Recognition of RuvC by a helical minibinder

The target was the crossover junction endodeoxyribonuclease RuvC from Alphaproteobacteria: MKGFNLRVIGVDPGLRHTGWGVVEFKNSKIIHIKDGSISPSTKFDDGRRLLEIKNQLQSIINQYNPNMSVIEKIFVGSGSISSLKLGMARGASMVALAEAGLIINELSPKFVKKTVTGYGSASKEQIKSMIEKLLNIVPKNEDSADALAIAISGQHVGNHNKFSFSNGSDGLNLAIAKALVKEENK

The starting binder had 89 residues: SRTLRLIKEFAEQQENRIQHMAQLLSEILADGGDPRAIERLRRTRRRILGNLFIQFMQANGVGMSAARLRRIFNAGFDAFFDDLQRELA

Here is the predicted structure of the unmutated complex.
Amino acid sequence: MKGFNLRVIGVDPGLRHTGWGVVEFKNSKIIHIKDGSISPSTKFDDGRRLLEIKNQLQSIINQYNPNMSVIEKIFVGSGSISSLKLGMARGASMVALAEAGLIINELSPKFVKKTVTGYGSASKEQIKSMIEKLLNIVPKNEDSADALAIAISGQHVGNHNKFSFSNGSDGLNLAIAKALVKEENK
Amino acid sequence: SRTLRLIKEFAEQQENRIQHMAQLLSEILADGGDPRAIERLRRTRRRILGNLFIQFMQANGVGMSAARLRRIFNAGFDAFFDDLQRELA
Repeated sequence: MKGFNLRVIGVDPGLRHTGWGVVEFKNSKIIHIKDGSISPSTKFDDGRRLLEIKNQLQSIINQYNPNMSVIEKIFVGSGSISSLKLGMARGASMVALAEAGLIINELSPKFVKKTVTGYGSASKEQIKSMIEKLLNIVPKNEDSADALAIAISGQHVGNHNKFSFSNGSDGLNLAIAKALVKEENK
Repeated sequence: SRTLRLIKEFAEQQENRIQHMAQLLSEILADGGDPRAIERLRRTRRRILGNLFIQFMQANGVGMSAARLRRIFNAGFDAFFDDLQRELA
């Protein structure tokens, strides 16, 4: 399996700001690829803002080509407009991820905090400080720092649930190669 | 042989999607092997991986048309999926 690396996009949804971060796992090392934030214009209605989130995530996925995704679970209280708008932004994000054929791993905020810092109740400053140490970078902003934490947490979930099959990429490679030869011989 | 190397690289990059598809197919087969569910999985994954394949090959300067790349991918993918289904059955 030489050359295969797990590359994870983490998404921290929000209608005002959607954080995203892409990391790659190579054996026991975590490599920062890119991070950023999507901030749709406040002049747009919610539908256009959701479309912008979906379209920009799609562009990011096309550019950085992750092979796994992680999004944070939400726990809504009763009746909050903020909770509803968070859910809408999360839905738009999930559509972009699913459209790309990515496994969408959902992780609780406590799991993310514990994975990154060792504490389920870690503060935002503790999470950001640990992200800076783990990746040896300064995140672009708080939203992208949170998204990087989400992405890093995907290493532990994806590895445990992976189904191994003997004819994976080698089988697909050979099948496409045979089809190429047949097409060239027509 | 550059095209063959790119095909190999593409397939390796898609290992997680391939394993996920194999897991889903195994679950469908264990749950009675509904032919409609199998064909929905095949069509959906063919489309997703095919779009990624065309994008990858074009980004790497392969001079084939999108239509030719799609024909090559679909034929290869369907053969691979048939083999996978037989192996899991």

Binder helices 1 and 3 lay against the target's C-terminal helix, around L172 to E183, and the preceding loop bearing F163 and F165. Helix 1 also reached target F4 and N67, while helix 2 met target N62 and A100. All structures and effects on binding were computed, not measured. Each trial mutated the best binder so far, called the parent sequence. Residues below are the binder's unless marked as the target's.

1. I72->Y, F77->Y and F80->L altered helix 3, where I72 rested on target A179, L180 and E183, F77 grazed target L172, and F80 covered target G171 and L172. Predicted affinity fell sharply. The binder could not be placed reliably, leaving the cause unresolved.

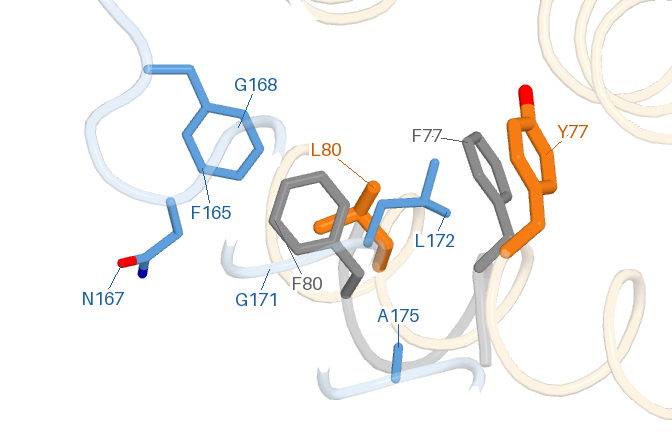
F80->L and F77->Y near target G171, L172 and A175, with old side chains gray, new ones orange and target residues blue. Each close-up shows one of several predicted models, with close polar atoms joined by dashes; only those that persist from model to model count as bonds in the text.

2. I18->V, I72->W and L88->Y came next. I18 lay against target G168, S169 and L172, I72 met the target's terminal helix, and L88 brushed target F165. The variant came out far behind in the prediction, with no dependable binding geometry. Both aromatic replacements of I72 may have been too bulky, though neither was tested alone.

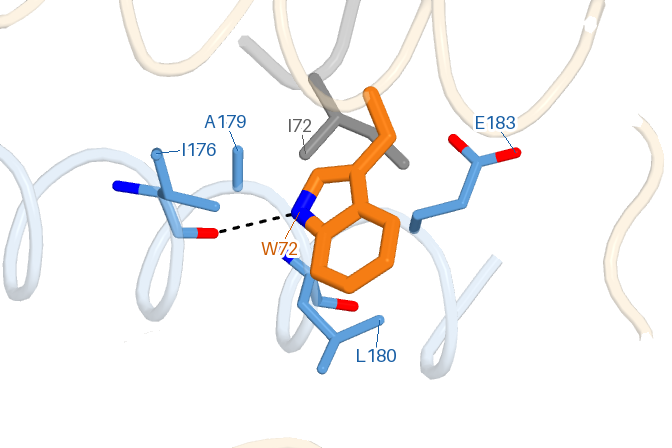
I72->W beside target I176, A179, L180 and E183.

3. E15->K replaced a hydrogen-bond partner of target S169, while R45->M and G76->S changed residues in light contact with target G101 and the target's terminal helix, respectively. The set was predicted to impair binding severely, and no trustworthy complex emerged. Lysine cannot accept hydrogen bonds as glutamate does, a plausible contributor.

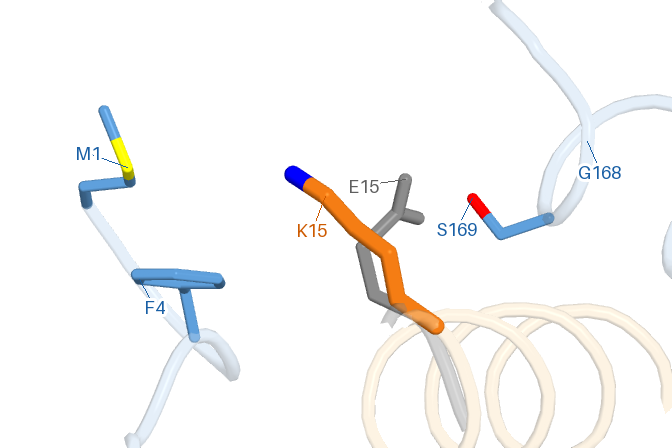
E15->K near target M1, F4 and S169.

4. R45->F, I48->A and L49->M remodelled helix 2. R45 had skimmed target G101, I48 had rested on target A100, and L49 had lacked a stable partner. Predicted affinity rose greatly, and this became the parent sequence. F45 settled on target G101, A48 kept its contact, M49 grazed target L172, and T44 reached target E99. A flat ring over glycine, with a smaller neighbour, may have seated the helix more closely.

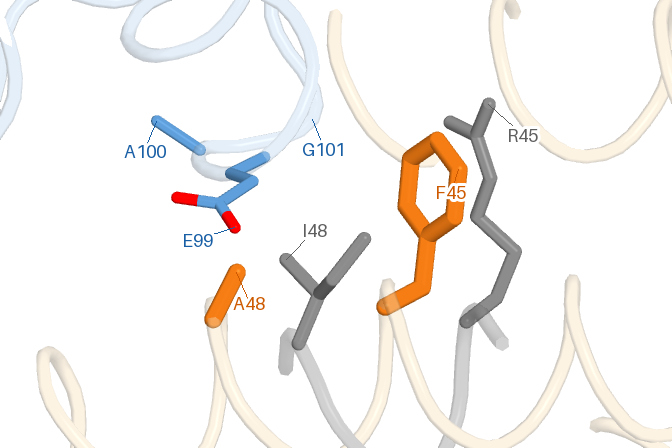
I48->A and R45->F beside target E99, A100 and G101.

5. Q13->E and Q23->R added charges to helix 1, where Q13 hydrogen-bonded to target N65 and Q23 brushed target F163. The pair came out behind in the prediction. E13 kept the bond and R23 made only glancing contacts, but R17 lost its own bond to target N65, perhaps diverted by the nearby carboxylate.

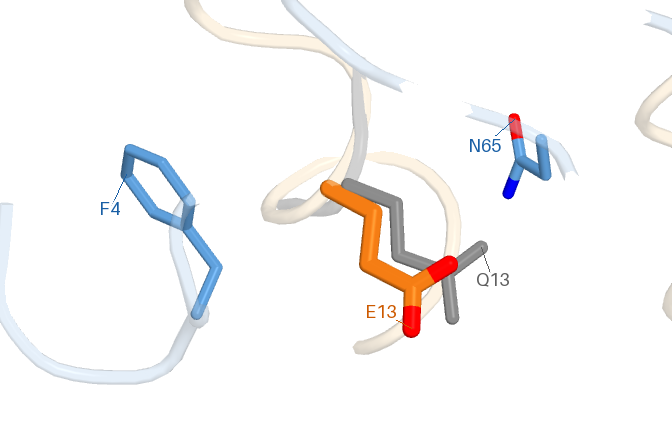
Q13->E near target F4 and N65.

6. R17->V was combined with Q19->S and Q23->D. R17 had hydrogen-bonded to target N65 and the backbone of target P66 and A100; both glutamines had lightly touched target F163. Predicted affinity fell steeply. The binder shifted, V17 and S19 had no lasting contacts, and D23 stayed peripheral. Losing the arginine probably removed an anchor.

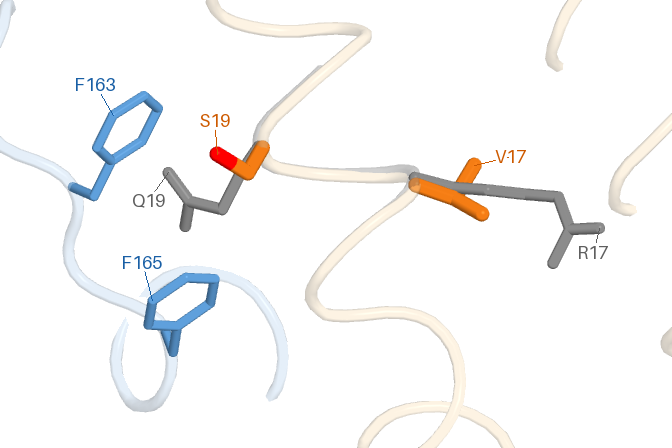
R17->V and Q19->S with target F163 and F165, the old binder superimposed on the new pose.

7. R17->F and H20->L replaced that arginine and a histidine lying against target I103. The mutations were predicted to impair binding greatly. Neither new residue held onto the target, and the binder again moved, suggesting that hydrophobic bulk could not substitute for hydrogen bonds to exposed backbone.

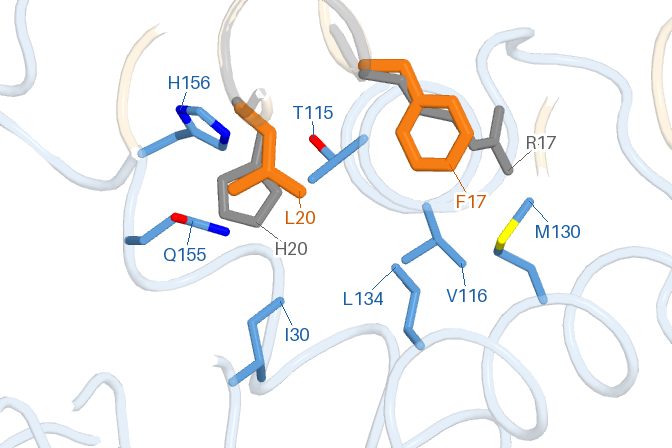
R17->F and H20->L with target I30, V116 and H156, the old binder superimposed on the new pose.

8. L4->K accompanied a second use of Q23->R. L4 had leaned on target A177 and L180, and Q23 had grazed target F163. Predicted affinity rose, and both mutations were kept. K4 made only light contacts, whereas R23 lay against target F163 and hydrogen-bonded to the backbone of target N161. Lysine may have suited an exposed edge, and the result pointed toward E13 as the liability in trial 5.

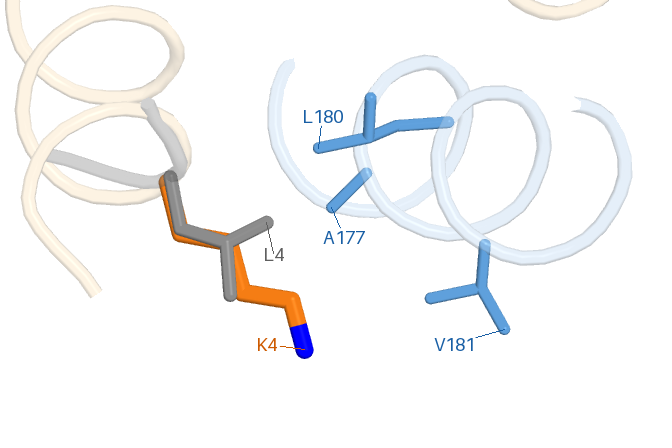
L4->K near target A177, L180 and V181.

9. K4->D and F77->I changed residues that skimmed target N173, L180 and V181, and target L172, respectively. The variant came out behind in the prediction. Both positions remained marginal, so the contacts offered little explanation.

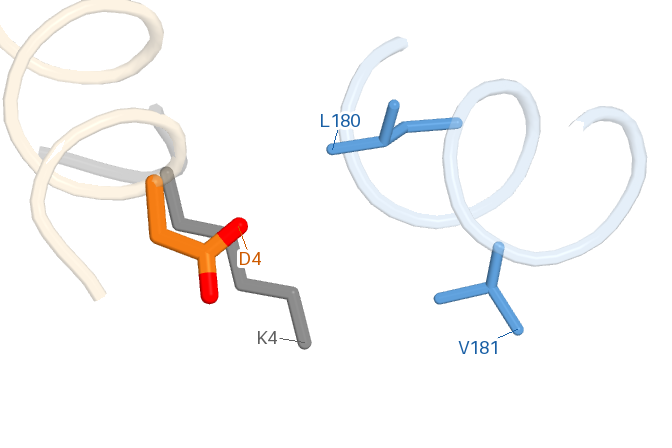
K4->D near target L180 and V181.

10. H20->R and F45->H replaced the partners of target I103 and G101. Predicted affinity fell by a large margin. R20 formed hydrogen bonds to target N65 and P66, but H45 disengaged. The arginine may have intruded on the area served by R17, while the more polar ring probably covered the target's glycine less well.

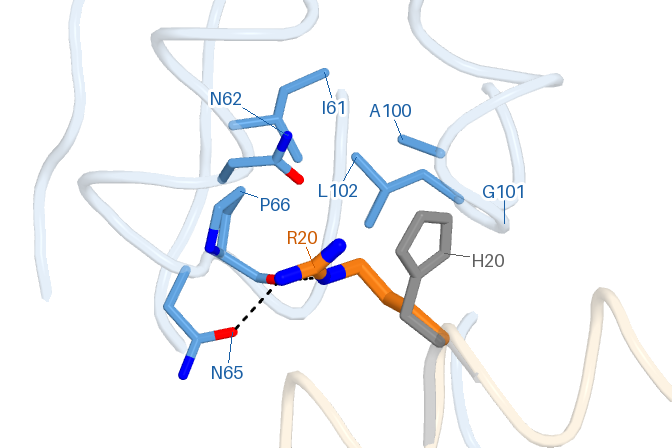
H20->R near target N65, P66 and A100, the old binder superimposed on the new pose.

11. N16->L removed a side chain bonded to the backbone of target N67, and A48->V enlarged the residue facing target A100. Together they were predicted to impair binding. L16 met target F4, N67 and M68, and V48 kept its partner, but Q13 and Q19 lost hydrogen bonds. Branched valine, like the original isoleucine, may have fitted less easily than alanine.

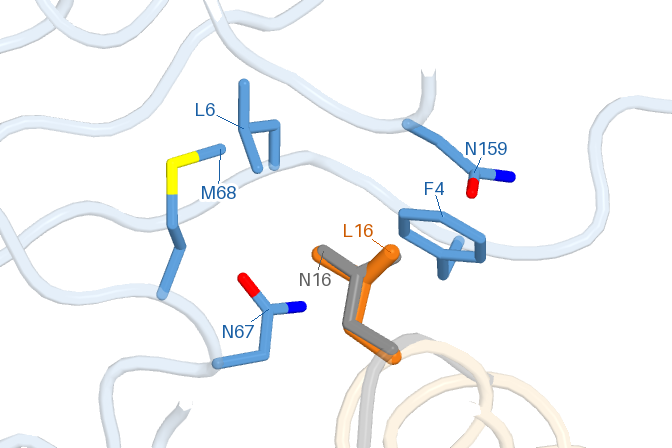
N16->L beside target F4, N67 and M68.

12. N16->L was then paired with A11->L. N16 still bonded to target N67, and A11 faced target S169, L172 and N173. This pair came out ahead in the prediction and entered the parent sequence. L11 extended to target I176, L16 lay against target F4 and M68, and Q13 gained hydrogen bonds to target G3, N5 and N67. The leucines probably buried more nonpolar surface, though neither was tested alone.

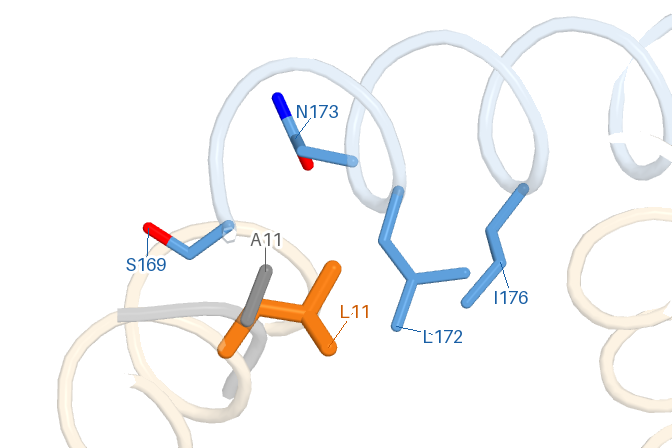
A11->L beside target S169, L172, N173 and I176.

13. K4->G, E12->L and G76->E altered light contacts with target L180 and V181, the target's N-terminus, and the target helix around A175, respectively. Predicted affinity fell sharply. G4 lost contact, L12 met target G3, and E76 pressed against target A175, I176 and A179, while L11 left target I176. A carboxylate on that nonpolar face was probably costly, and glycine may have loosened helix 1.

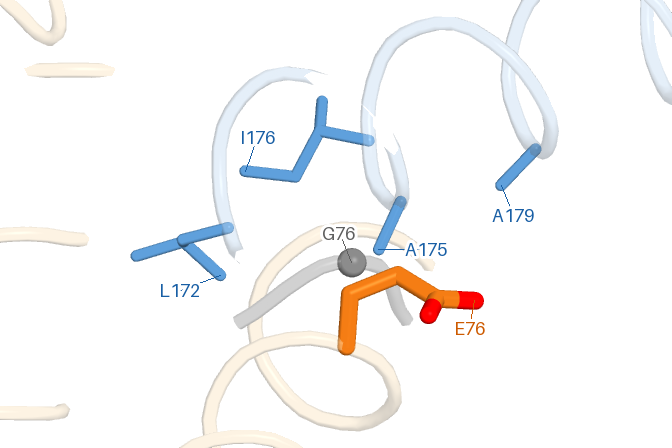
G76->E near target A175, I176 and A179.

14. K8->E, E15->D and R23->M were made together. K8 had grazed target D170 and N173, E15 had touched target M1 and bonded to both side chain and backbone of target S169, and R23 had brushed target I103 and F163. The variant finished far behind in the prediction. M23 rested on target F163, but D15 kept only the side-chain bond. Aspartate was probably too short, and E8 may have been repelled by target D170.

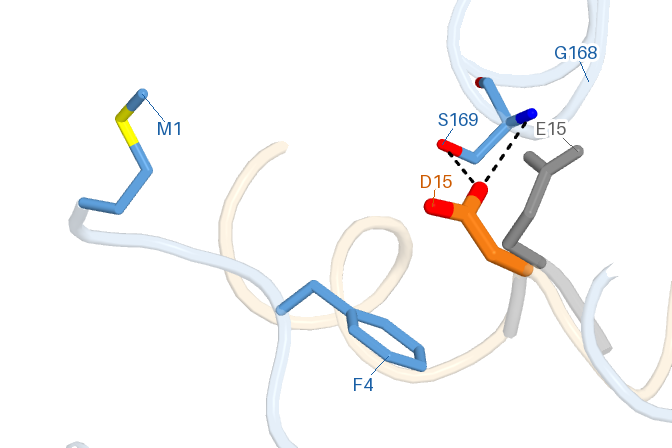
E15->D near target M1, F4 and S169.

15. L11->A and L16->P removed the leucines contacting target L172, N173 and I176, and target F4 and M68. Predicted affinity fell. A11 no longer reached target I176, P16 lost target M68, and Q13 gave up its bonds to target G3 and N5. Less nonpolar burial was a likely cause, and proline may also have strained the helix.

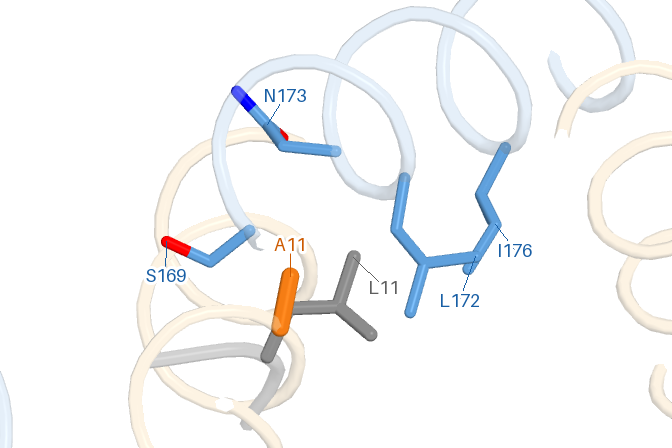
L11->A beside target L172, N173 and I176.

16. L11->I changed the same leucine, and R71->K replaced a salt-bridge partner of target E183. Predicted affinity was essentially unchanged, and the parent sequence stood. I11 preserved the leucine's contacts and added target S169; K71 kept the bridge, although near the like charge of target K186. Both sites apparently tolerated similar chemistry.

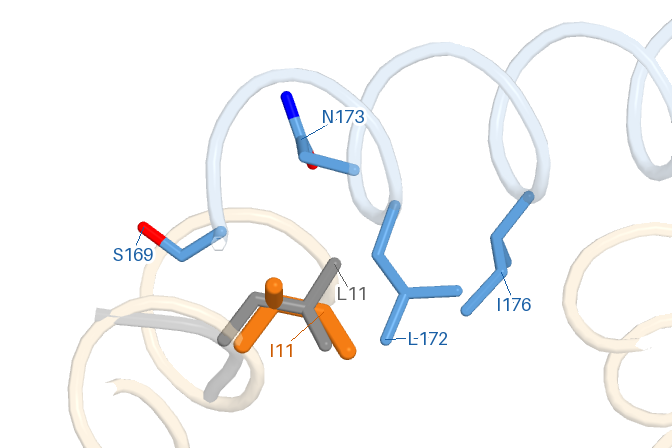
L11->I beside target S169, L172 and I176.

17. T3->V, F45->S and L52->S changed residues resting on target L180, target G101, and target N62 and N65, respectively. They were predicted to impair binding severely. V3 kept its contact and S52 hydrogen-bonded to target N62, but S45 detached. The small serines probably left too little packing surface on helix 2.

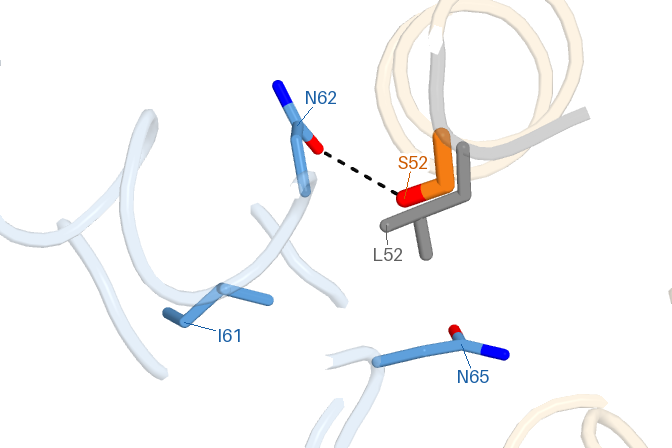
L52->S near target I61, N62 and N65.

18. H20->R was tried with R68->T. H20 lay against target I103, while R68 held target E183 through a salt bridge and a backbone hydrogen bond. Predicted affinity fell greatly. R20 added a bond to the backbone of target L102, T68 merely touched target E183, and Q13 lost hydrogen bonds. The missing bridge may have mattered, but both variants containing R20 had fared poorly.

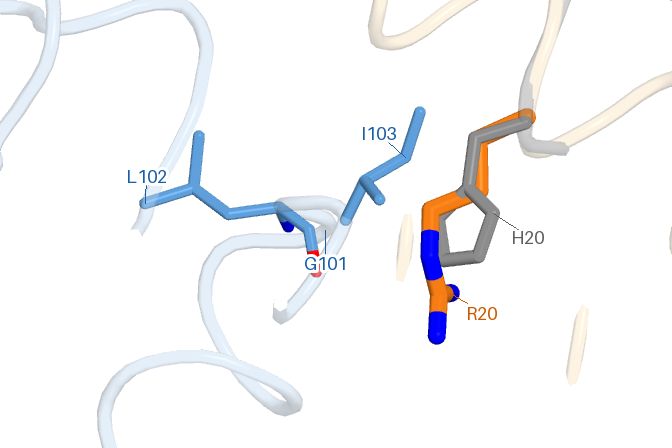
H20->R beside target G101, L102 and I103.

The best design, from trial 12, came out far ahead of the start in the prediction. It carried L4->K, A11->L, N16->L, Q23->R, R45->F, I48->A and L49->M: SRTKRLIKEFLEQQELRIQHMARLLSEILADGGDPRAIERLRRTFRRAMGNLFIQFMQANGVGMSAARLRRIFNAGFDAFFDDLQRELA

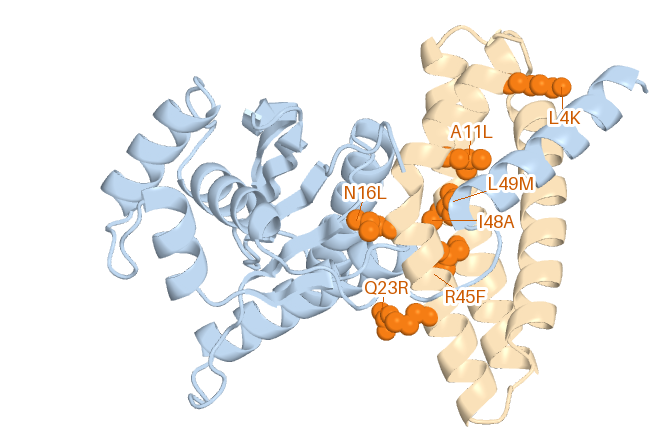
The final complex, with the target pale blue, the binder pale orange and side chains differing from the start as orange spheres.

Because mutations came in groups, the preferences of single positions remained inferences. The predictions favored a nonpolar face against the target's terminal helix, with leucine or isoleucine at binder position 11 and with I18, I72 and F80 retained. They also favored L16 against target F4 and M68, and F45 with a small A48 over target G101 and A100, supported by L52. The preferred polar anchors were long side chains: E15 for target S169, R17 for the backbone of target P66 and A100, Q13 for the target's N-terminal loop, and positive residues at 68 and 71 for target E183. The predictions disfavored variants that removed these anchors, made position 45 polar, or placed large aromatics at 72, serine or glutamate at 76, arginine at 20 or proline at 16.